Client: The target is an LXG domain-containing protein from Bacillaceae: MTAFMGSYTLKHNFADSKELSYKATELKKSLDEIRDLGTDFATFMKKEMENENGELVNAINQEIIDQHRNHNLILDHCEDTITSLTNNYTNYVNDMRKQDVTLYYKFISIVESM

The starting nanobody, numbered sequentially along its chain, is: QVQLQESGGGLVQPGGSLRLSCAASGFPINSYGTSWVRQAPGEGREWVSDISSISGRTYYADSVKGRFTIARDNVKNTLYLLMDSLKSDDTAVYYCARPEVPYPPSLDYAYWGQGTQVTVSS

The two are predicted to dock like this:
């Protein structure tokens, strides 16, 4: 009873932030691999077209450039989202740990003087 | 209101260097991906470089890769293009540009600066 009446603390169980950070890093590495494959594909296509001329060939080359650039923008957005989610979780955990201290004082006040 | 204002252009000799600036107002420079685009006399607009919003990844057209550097200063809310080893082919009006929304990604720019002239001649 004294442990509950004199010094009672409640703590939240949080997901392991090291595991979240590790998975975020691994996903970003996968995005880098996809980014590199997209570059390799664009480079290959430009090489296959390098000895060709004409309005159709020029339009195809410009489309390859535009699509490769758009592909990179999409992957960058995915990376930004991973970063934002990881940071938001960290901020949430830190805020909840502050509330752990508040909850501790309430139990002391209700049941026992400190 | 969103505004972009380029500066820093001028006349340089081949092999010279310039730093272009793009002062942004009405939005934080790092909340959107931003780009440099150039237009040579009598030609269409040519993409030069991108910098992504949060990650800050940089991309360059093959014609400028290794010679140009895109950068930004979030405190000054300014985008930069550092140009080294300038060639006559780099002569153009240089614009900074931003899409309408940060997502979904788009190559359509909604906001442009007025442009700054870069001339490379002997």
């Amino acid at each position: 009873m004294t442990a509950f009446m004199g010094s009672y603390t409640l703590k939240h169980n949080f997901a392991d932030s090291k595991e979240l950070s590790y998975k975020a890093t691994e996903l970003k590495k996968s995005l880098d691999e996809i980014r590199d494959l997209g570059t390799d594909f664009a480079t290959f296509m430009k090489k296959e077209m390098e000895n060709e001329n004409g309005e159709l060939v020029n339009a195809i080359n410009q489309e390859i450039i535009d699509q490769h650039r758009n592909h990179n923008l999409i992957l960058d957005h995915c990376e930004d989202t991973i970063t934002s989610l990881t940071n938001n979780y960290t901020n949430y955990v830190n805020d909840m740990r502050k509330q752990d201290v508040t909850l501790y004082y309430k139990f002391i006040s209700i049941v026992e003087s400190m | 209101q969103v505004q972009l204002q380029e500066s820093g252009g001028g006349l340089v000799q081949p092999g010279g260097s310039l730093r272009l600036s793009c002062a942004a107002s009405g939005f934080p420079i790092n909340s959107y991906g931003t780009s440099w685009v150039r237009q040579a006399p009598g030609e269409g607009r040519e993409w030069v470089s991108d910098i992504s919003s949060i990650s800050g990844r940089t991309y360059y057209a093959d014609s400028v890769k290794g010679r140009f550097t895109i950068a930004r200063d979030n405190v000054k809310n300014t985008l930069y293009l550092l140009m080294d080893s300038l060639k006559s082919d780099d002569t153009a009006v240089y614009y900074c540009a931003r899409p309408e929304v940060p997502y979904p990604p788009s190559l359509d720019y909604a906001y442009w600066g007025q442009g700054t002239q870069v001339t490379v001649s002997s």

Consultant: All structures and outcomes here are model predictions, so experiments might show different effects on binding.

Client: The first variant swaps binder Asp50 to Gln, Tyr59 to Glu and Tyr103 to Ser. Asp50 forms a salt bridge with target Arg69, Tyr59 hydrogen-bonds to target Arg35 and Asp76, and Tyr103 rests on target His77. How does it fare?

Consultant: By the score it is far inferior to the starting design, our template. No reliable binding position emerges, and the loss cannot be assigned to one swap.

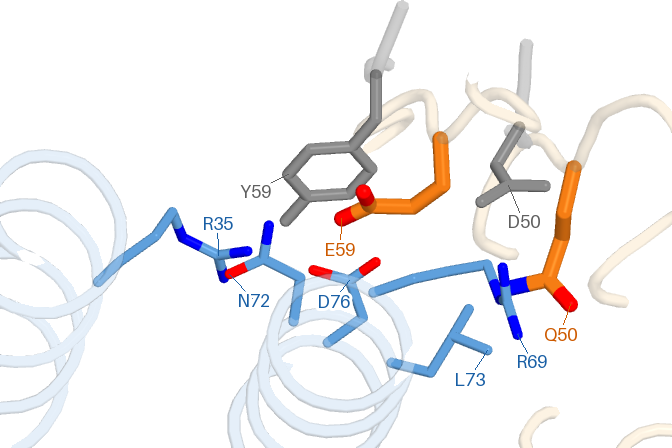
Tyr59 to Glu and Asp50 to Gln, with old side chains gray, new ones orange and target residues, including Arg69 and Asp76, blue. Each close-up shows one of several predicted models, with close polar atoms joined by dashes; some don't hold up in repeat predictions, and the text doesn't count them.

Client: What about Ser53 to Tyr, Ile54 to Lys and Tyr59 to Asp, all in CDR2? Ser53 and the Ile54 backbone hydrogen-bond to target Asp80, while Tyr59 lies against target Asn72 and Asp76.

Consultant: This is also far inferior, with no dependable pose. Aspartate might repel target Asp76, but the other swaps could matter as much.

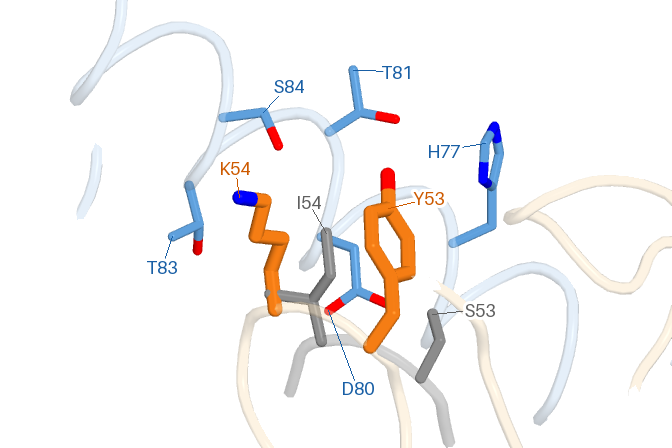
Ile54 to Lys and Ser53 to Tyr, near target His77, Asp80 and Ser84.

Client: And Ser53 to Trp alone, replacing that hydroxyl bonded to target Asp80?

Consultant: Far inferior by the score. The complex is too uncertain to read, but tryptophan removes the hydroxyl and may be too bulky where this loop meets the helix.

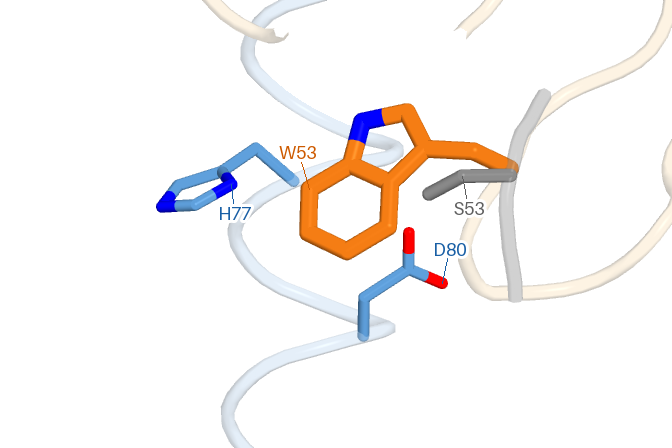
Ser53 to Trp, laid onto the template's pose beside target His77 and Asp80.

Client: Take Ile54 to Lys, Ser55 to Asn and Tyr59 to His. The first two hold target Asp80 through backbone hydrogen bonds, and Tyr59 bonds to target Arg35 and Asp76.

Consultant: The variant comes out far inferior and cannot be placed with confidence. Histidine may fall short of the tyrosine's partners, though its effect is not isolated.

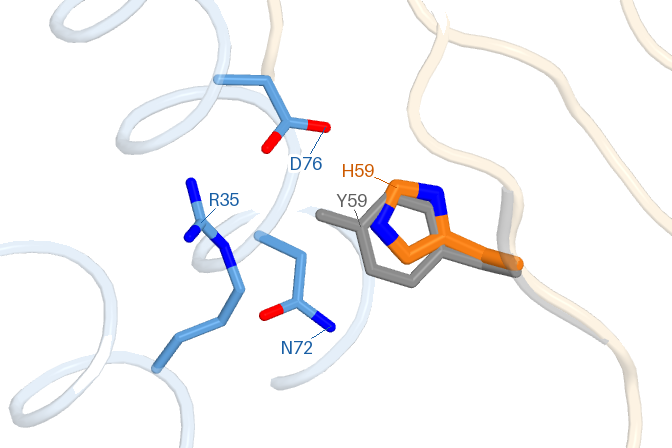
Tyr59 to His, overlaid on the template's pose with target Arg35, Asn72 and Asp76.

Client: In CDR3, Tyr103 leans on target His77. What does Tyr103 to Thr do?

Consultant: It is inferior by the score, though less drastically. Its contacts are unresolved, but a short threonine probably cannot replace the broad surface that an aromatic ring offers a histidine.

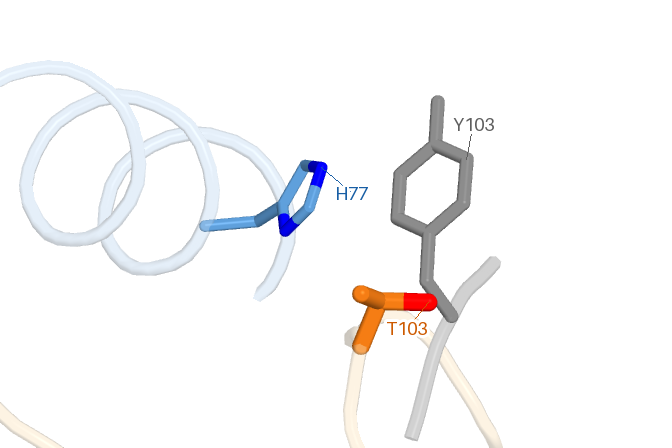
Tyr103 to Thr, beside target His77.

Client: Suppose Asp50 to Gln comes alone, at the salt bridge with target Arg69.

Consultant: That single swap is far inferior and leaves no trustworthy pose. Glutamine can hydrogen-bond but is longer and uncharged, which suggests that the arginine needs a well-placed negative partner.

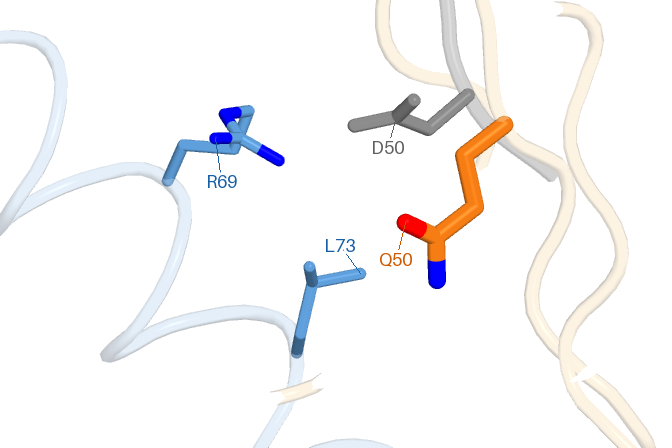
Asp50 to Gln, with target Arg69 and Leu73.

Client: How about Ser55 to Arg, where the binder's backbone bonds to target Asp80?

Consultant: By the score, far inferior, with no settled placement. Arginine might seem suited to such an acidic patch, but its size may disturb the loop's close approach.

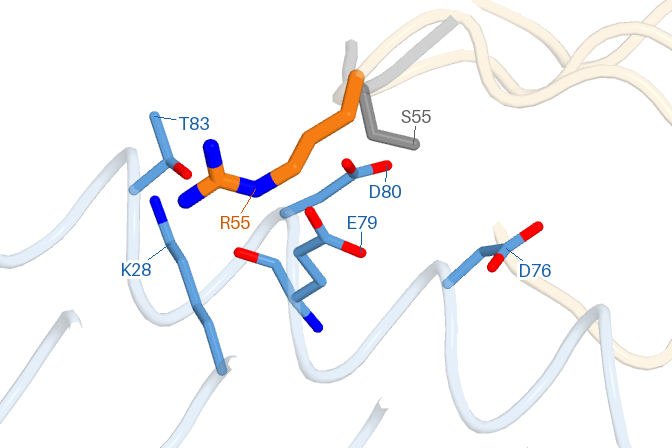
Ser55 to Arg, laid onto the template's pose near target Asp76, Glu79 and Asp80.

Client: Another variant combines Ile54 to Arg, Ser55 to His and Tyr109 to Gln. The first two contact target Asp80, and Tyr109 hydrogen-bonds to target Arg69.

Consultant: It is far inferior to the template. Two parts of the interface change together, and without a credible pose their effects cannot be separated.

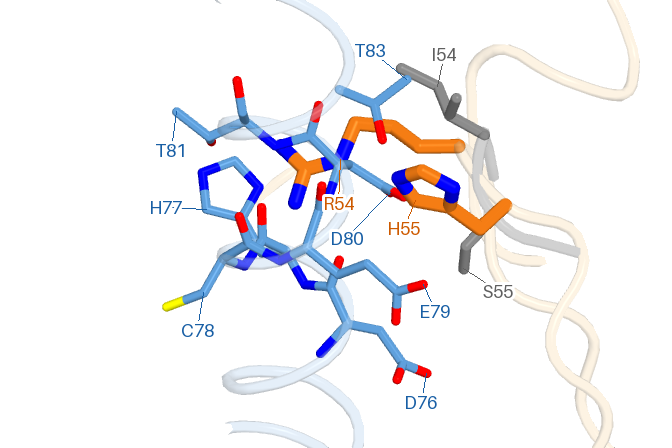
Ser55 to His and Ile54 to Arg, overlaid on the template's pose near target Asp76, Glu79 and Asp80.

Client: What of Gly33 to Val in CDR1? The glycine makes no consistent contact with the target.

Consultant: This variant is far superior by the score and becomes the template. Val33 sits against target Leu73, as binder Asp50 and Tyr59 now do, and binder Ser52 gains a hydrogen bond to target Asp76. Tyr59 loses its bond to target Arg35, while binder Pro105 and Leu107 leave target Ile74 and Asp66, respectively. Valine probably fills a gap beside the leucine, burying enough nonpolar surface to outweigh those losses.

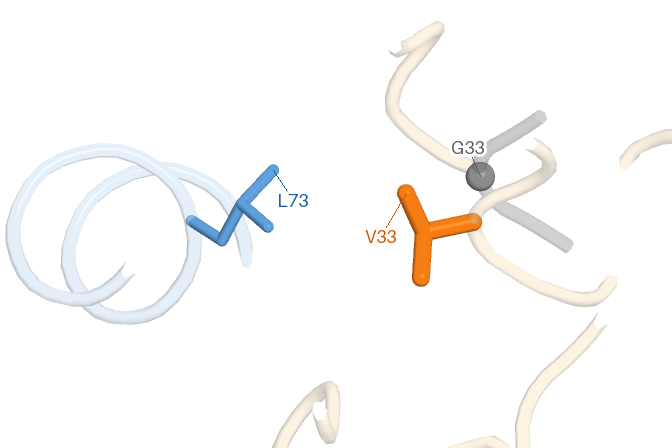
Gly33 to Val, beside target Leu73.

Client: With Val33 in place, consider Asp50 to Ser, Ile54 to Met and Ser55 to Arg. Asp50 touches target Arg69 and Leu73, and the others bond to target Asp80.

Consultant: The result is far inferior, with its geometry uncertain. That fits the earlier single swaps that remove the charge at 50 or put arginine at 55.

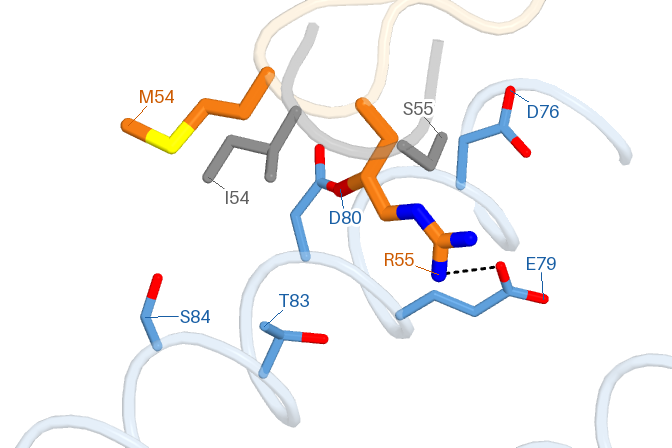
Ser55 to Arg and Ile54 to Met, near target Glu79, Asp80 and Thr83.

Client: And Ser35 to Lys, Ile54 to Phe and Arg57 to Lys? Binder Ser35 grazes target Arg69, Ile54 meets target Asp80, and Arg57 forms salt bridges with target Asp32, Asp76 and Glu79.

Consultant: Far inferior by the score, with no clear docking position. Lys35 might repel target Arg69, and Lys57 may bridge several acids less well than arginine's broad tip, but both are conjectures.

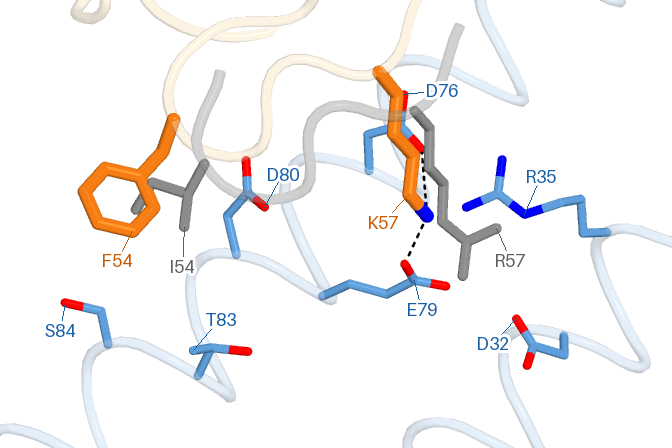
Arg57 to Lys and Ile54 to Phe, with target Asp32, Asp76, Glu79 and Asp80.

Client: What happens with Ser53 to Gly, Ile54 to Leu and Pro104 to Leu? The first two bond to target Asp80, while Pro104 only brushes target His77.

Consultant: The variant is superior by the score, so all three swaps enter the template. Gly53 gives up its hydrogen bond, Leu54 keeps the backbone bond and packing at target Asp80, and Leu104 reaches target Leu73. Binder Pro102, Tyr103 and Leu107 also gain contact with target His77, Ile74 and Asp66, respectively. Fuller CDR3 packing is a plausible reason, though no swap earns the credit alone.

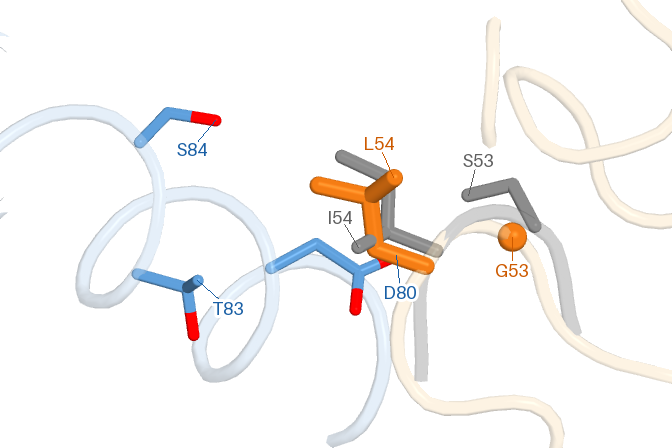
Ile54 to Leu and Ser53 to Gly, near target Asp80, Thr83 and Ser84.

Client: Binder Tyr59 now covers target Asn72, Leu73 and Asp76, hydrogen-bonding to that aspartate. How does Tyr59 to Ile compare?

Consultant: It is far inferior. Ile59 still touches target Asn72 and Leu73 but loses Asp76. Binder Ser52 also loses its bond there, and binder Val33 and Pro102 part from target Leu73 and His77. The tyrosine's reach and hydroxyl seem to help seat the wider interface.

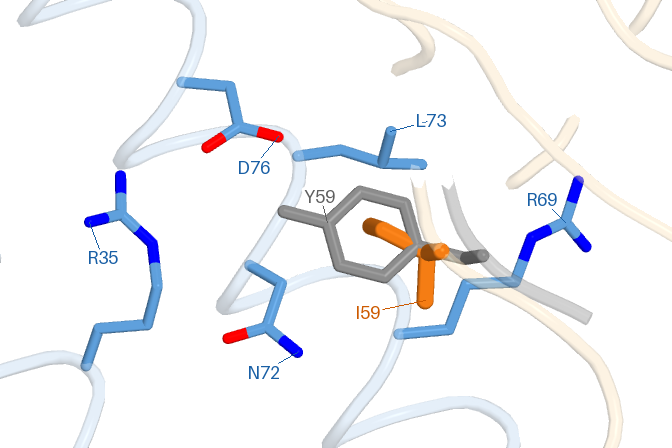
Tyr59 to Ile, with target Asn72, Leu73 and Asp76.

Client: And Ser106 to Gly, where the serine hardly meets target Asn70?

Consultant: The two are about level by the score, and the template keeps serine. Glycine's contact is just as faint, so this side chain probably contributes little.

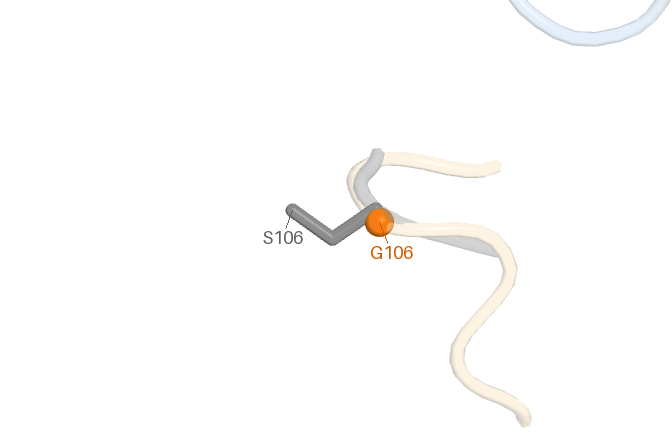
Ser106 to Gly, with no target residue close enough to draw.

Client: Consider Ser55 to Thr, Tyr59 to Val and Leu107 to Lys. Ser55 bonds to target Asp80 through backbone and side chain, Tyr59 bonds to target Asp76, and Leu107 lies along target Asp66, Arg69 and Asn70.

Consultant: Together they are far inferior and yield no convincing pose. Losing the tyrosine may suffice, judging by isoleucine there, so the other swaps remain unjudged.

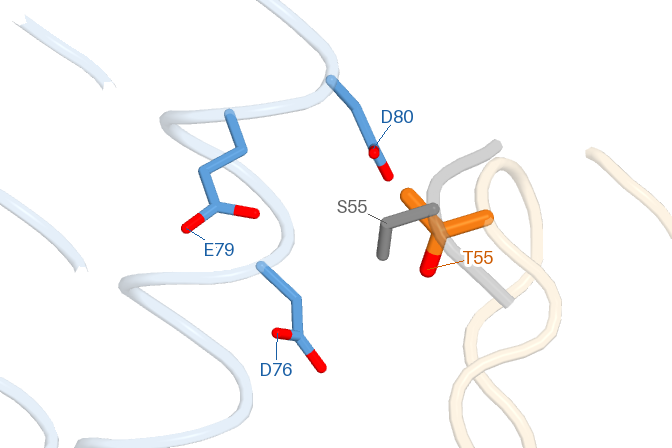
Ser55 to Thr, near target Asp76, Glu79 and Asp80.

Client: What about Arg57 to Gly, Tyr103 to His and Tyr109 to Phe? Arg57 pairs with target Asp32, Asp76 and Glu79, Tyr103 touches target Ile74 and His77, and Tyr109 bonds to target Arg69.

Consultant: By the score this is far inferior. Gly57 loses the salt bridges, His103 retains only target His77, and Phe109, lacking the hydroxyl, scarcely reaches target Arg69. Binder Leu104 and Leu107 lose packing too, although Tyr59 regains its bond to target Arg35. The missing salt bridges are a likely contributor, but are not tested separately.

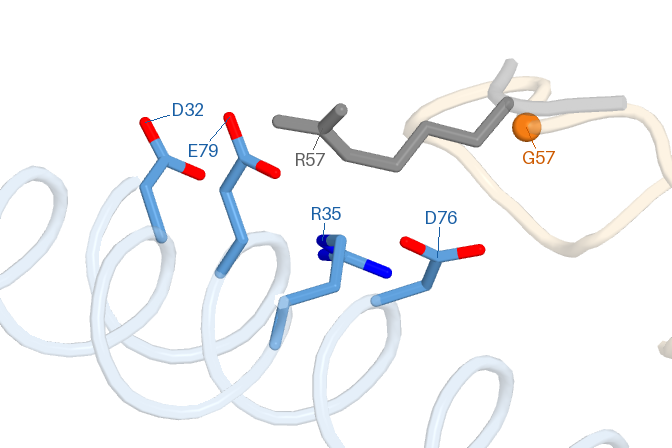
Arg57 to Gly, with target Asp32, Arg35, Asp76 and Glu79.

Client: How does Ser55 to Asn fare alone, given the serine's hydrogen bonds to target Asp80?

Consultant: It roughly ties by the score, so serine stays. Asn55 preserves those bonds, adds one to the backbone of target Asp76, and nestles against target Asp76 and Glu79. The contacts do not explain why these additions bring no gain.

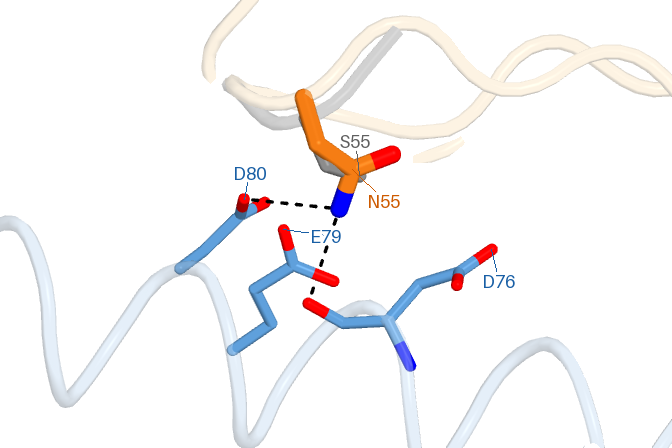
Ser55 to Asn, beside target Asp76, Glu79 and Asp80.

Client: Which design is best overall?

Consultant: The template carrying Gly33 to Val, Ser53 to Gly, Ile54 to Leu and Pro104 to Leu. It is far superior to the start by the score, and its interface is predicted with moderate confidence: QVQLQESGGGLVQPGGSLRLSCAASGFPINSYVTSWVRQAPGEGREWVSDISGLSGRTYYADSVKGRFTIARDNVKNTLYLLMDSLKSDDTAVYYCARPEVPYLPSLDYAYWGQGTQVTVSS

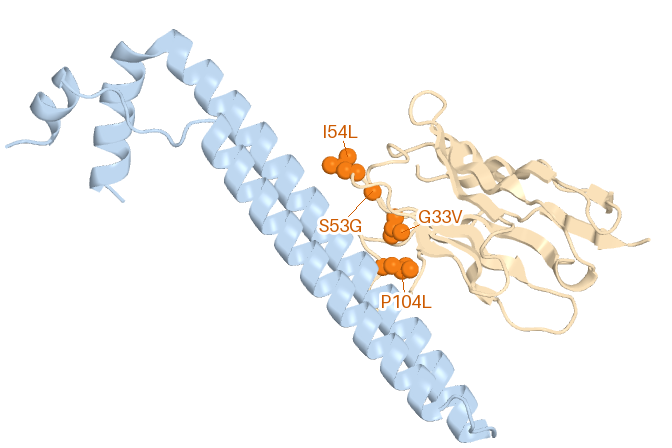
The final complex, with the target pale blue, the binder pale orange and side chains that differ from the start as orange spheres.

Client: What does this target want from a binder?

Consultant: The predictions favor nonpolar packing around target Leu73, flanked by matched charges. Binder Val33 is the clearest case. Leu104 joins it on that leucine, Leu107 extends the packing along the helix, and an aromatic Tyr103 suits target Ile74 and His77.

Target Arg69 is best served by acidic Asp50, with Tyr109 adding a hydrogen bond. Target Asp32, Asp76 and Glu79 pair with binder Arg57, while binder Tyr59 and Ser52 offer hydroxyls to Asp76. The backbone at binder positions 54 and 55 holds target Asp80, with a small residue preferred at 53 and serine or asparagine at 55.

The swaps to avoid, on these predictions, are those that neutralize binder position 50, strip the ring from 59 or 103, or put something as large as tryptophan at 53 or arginine at 55.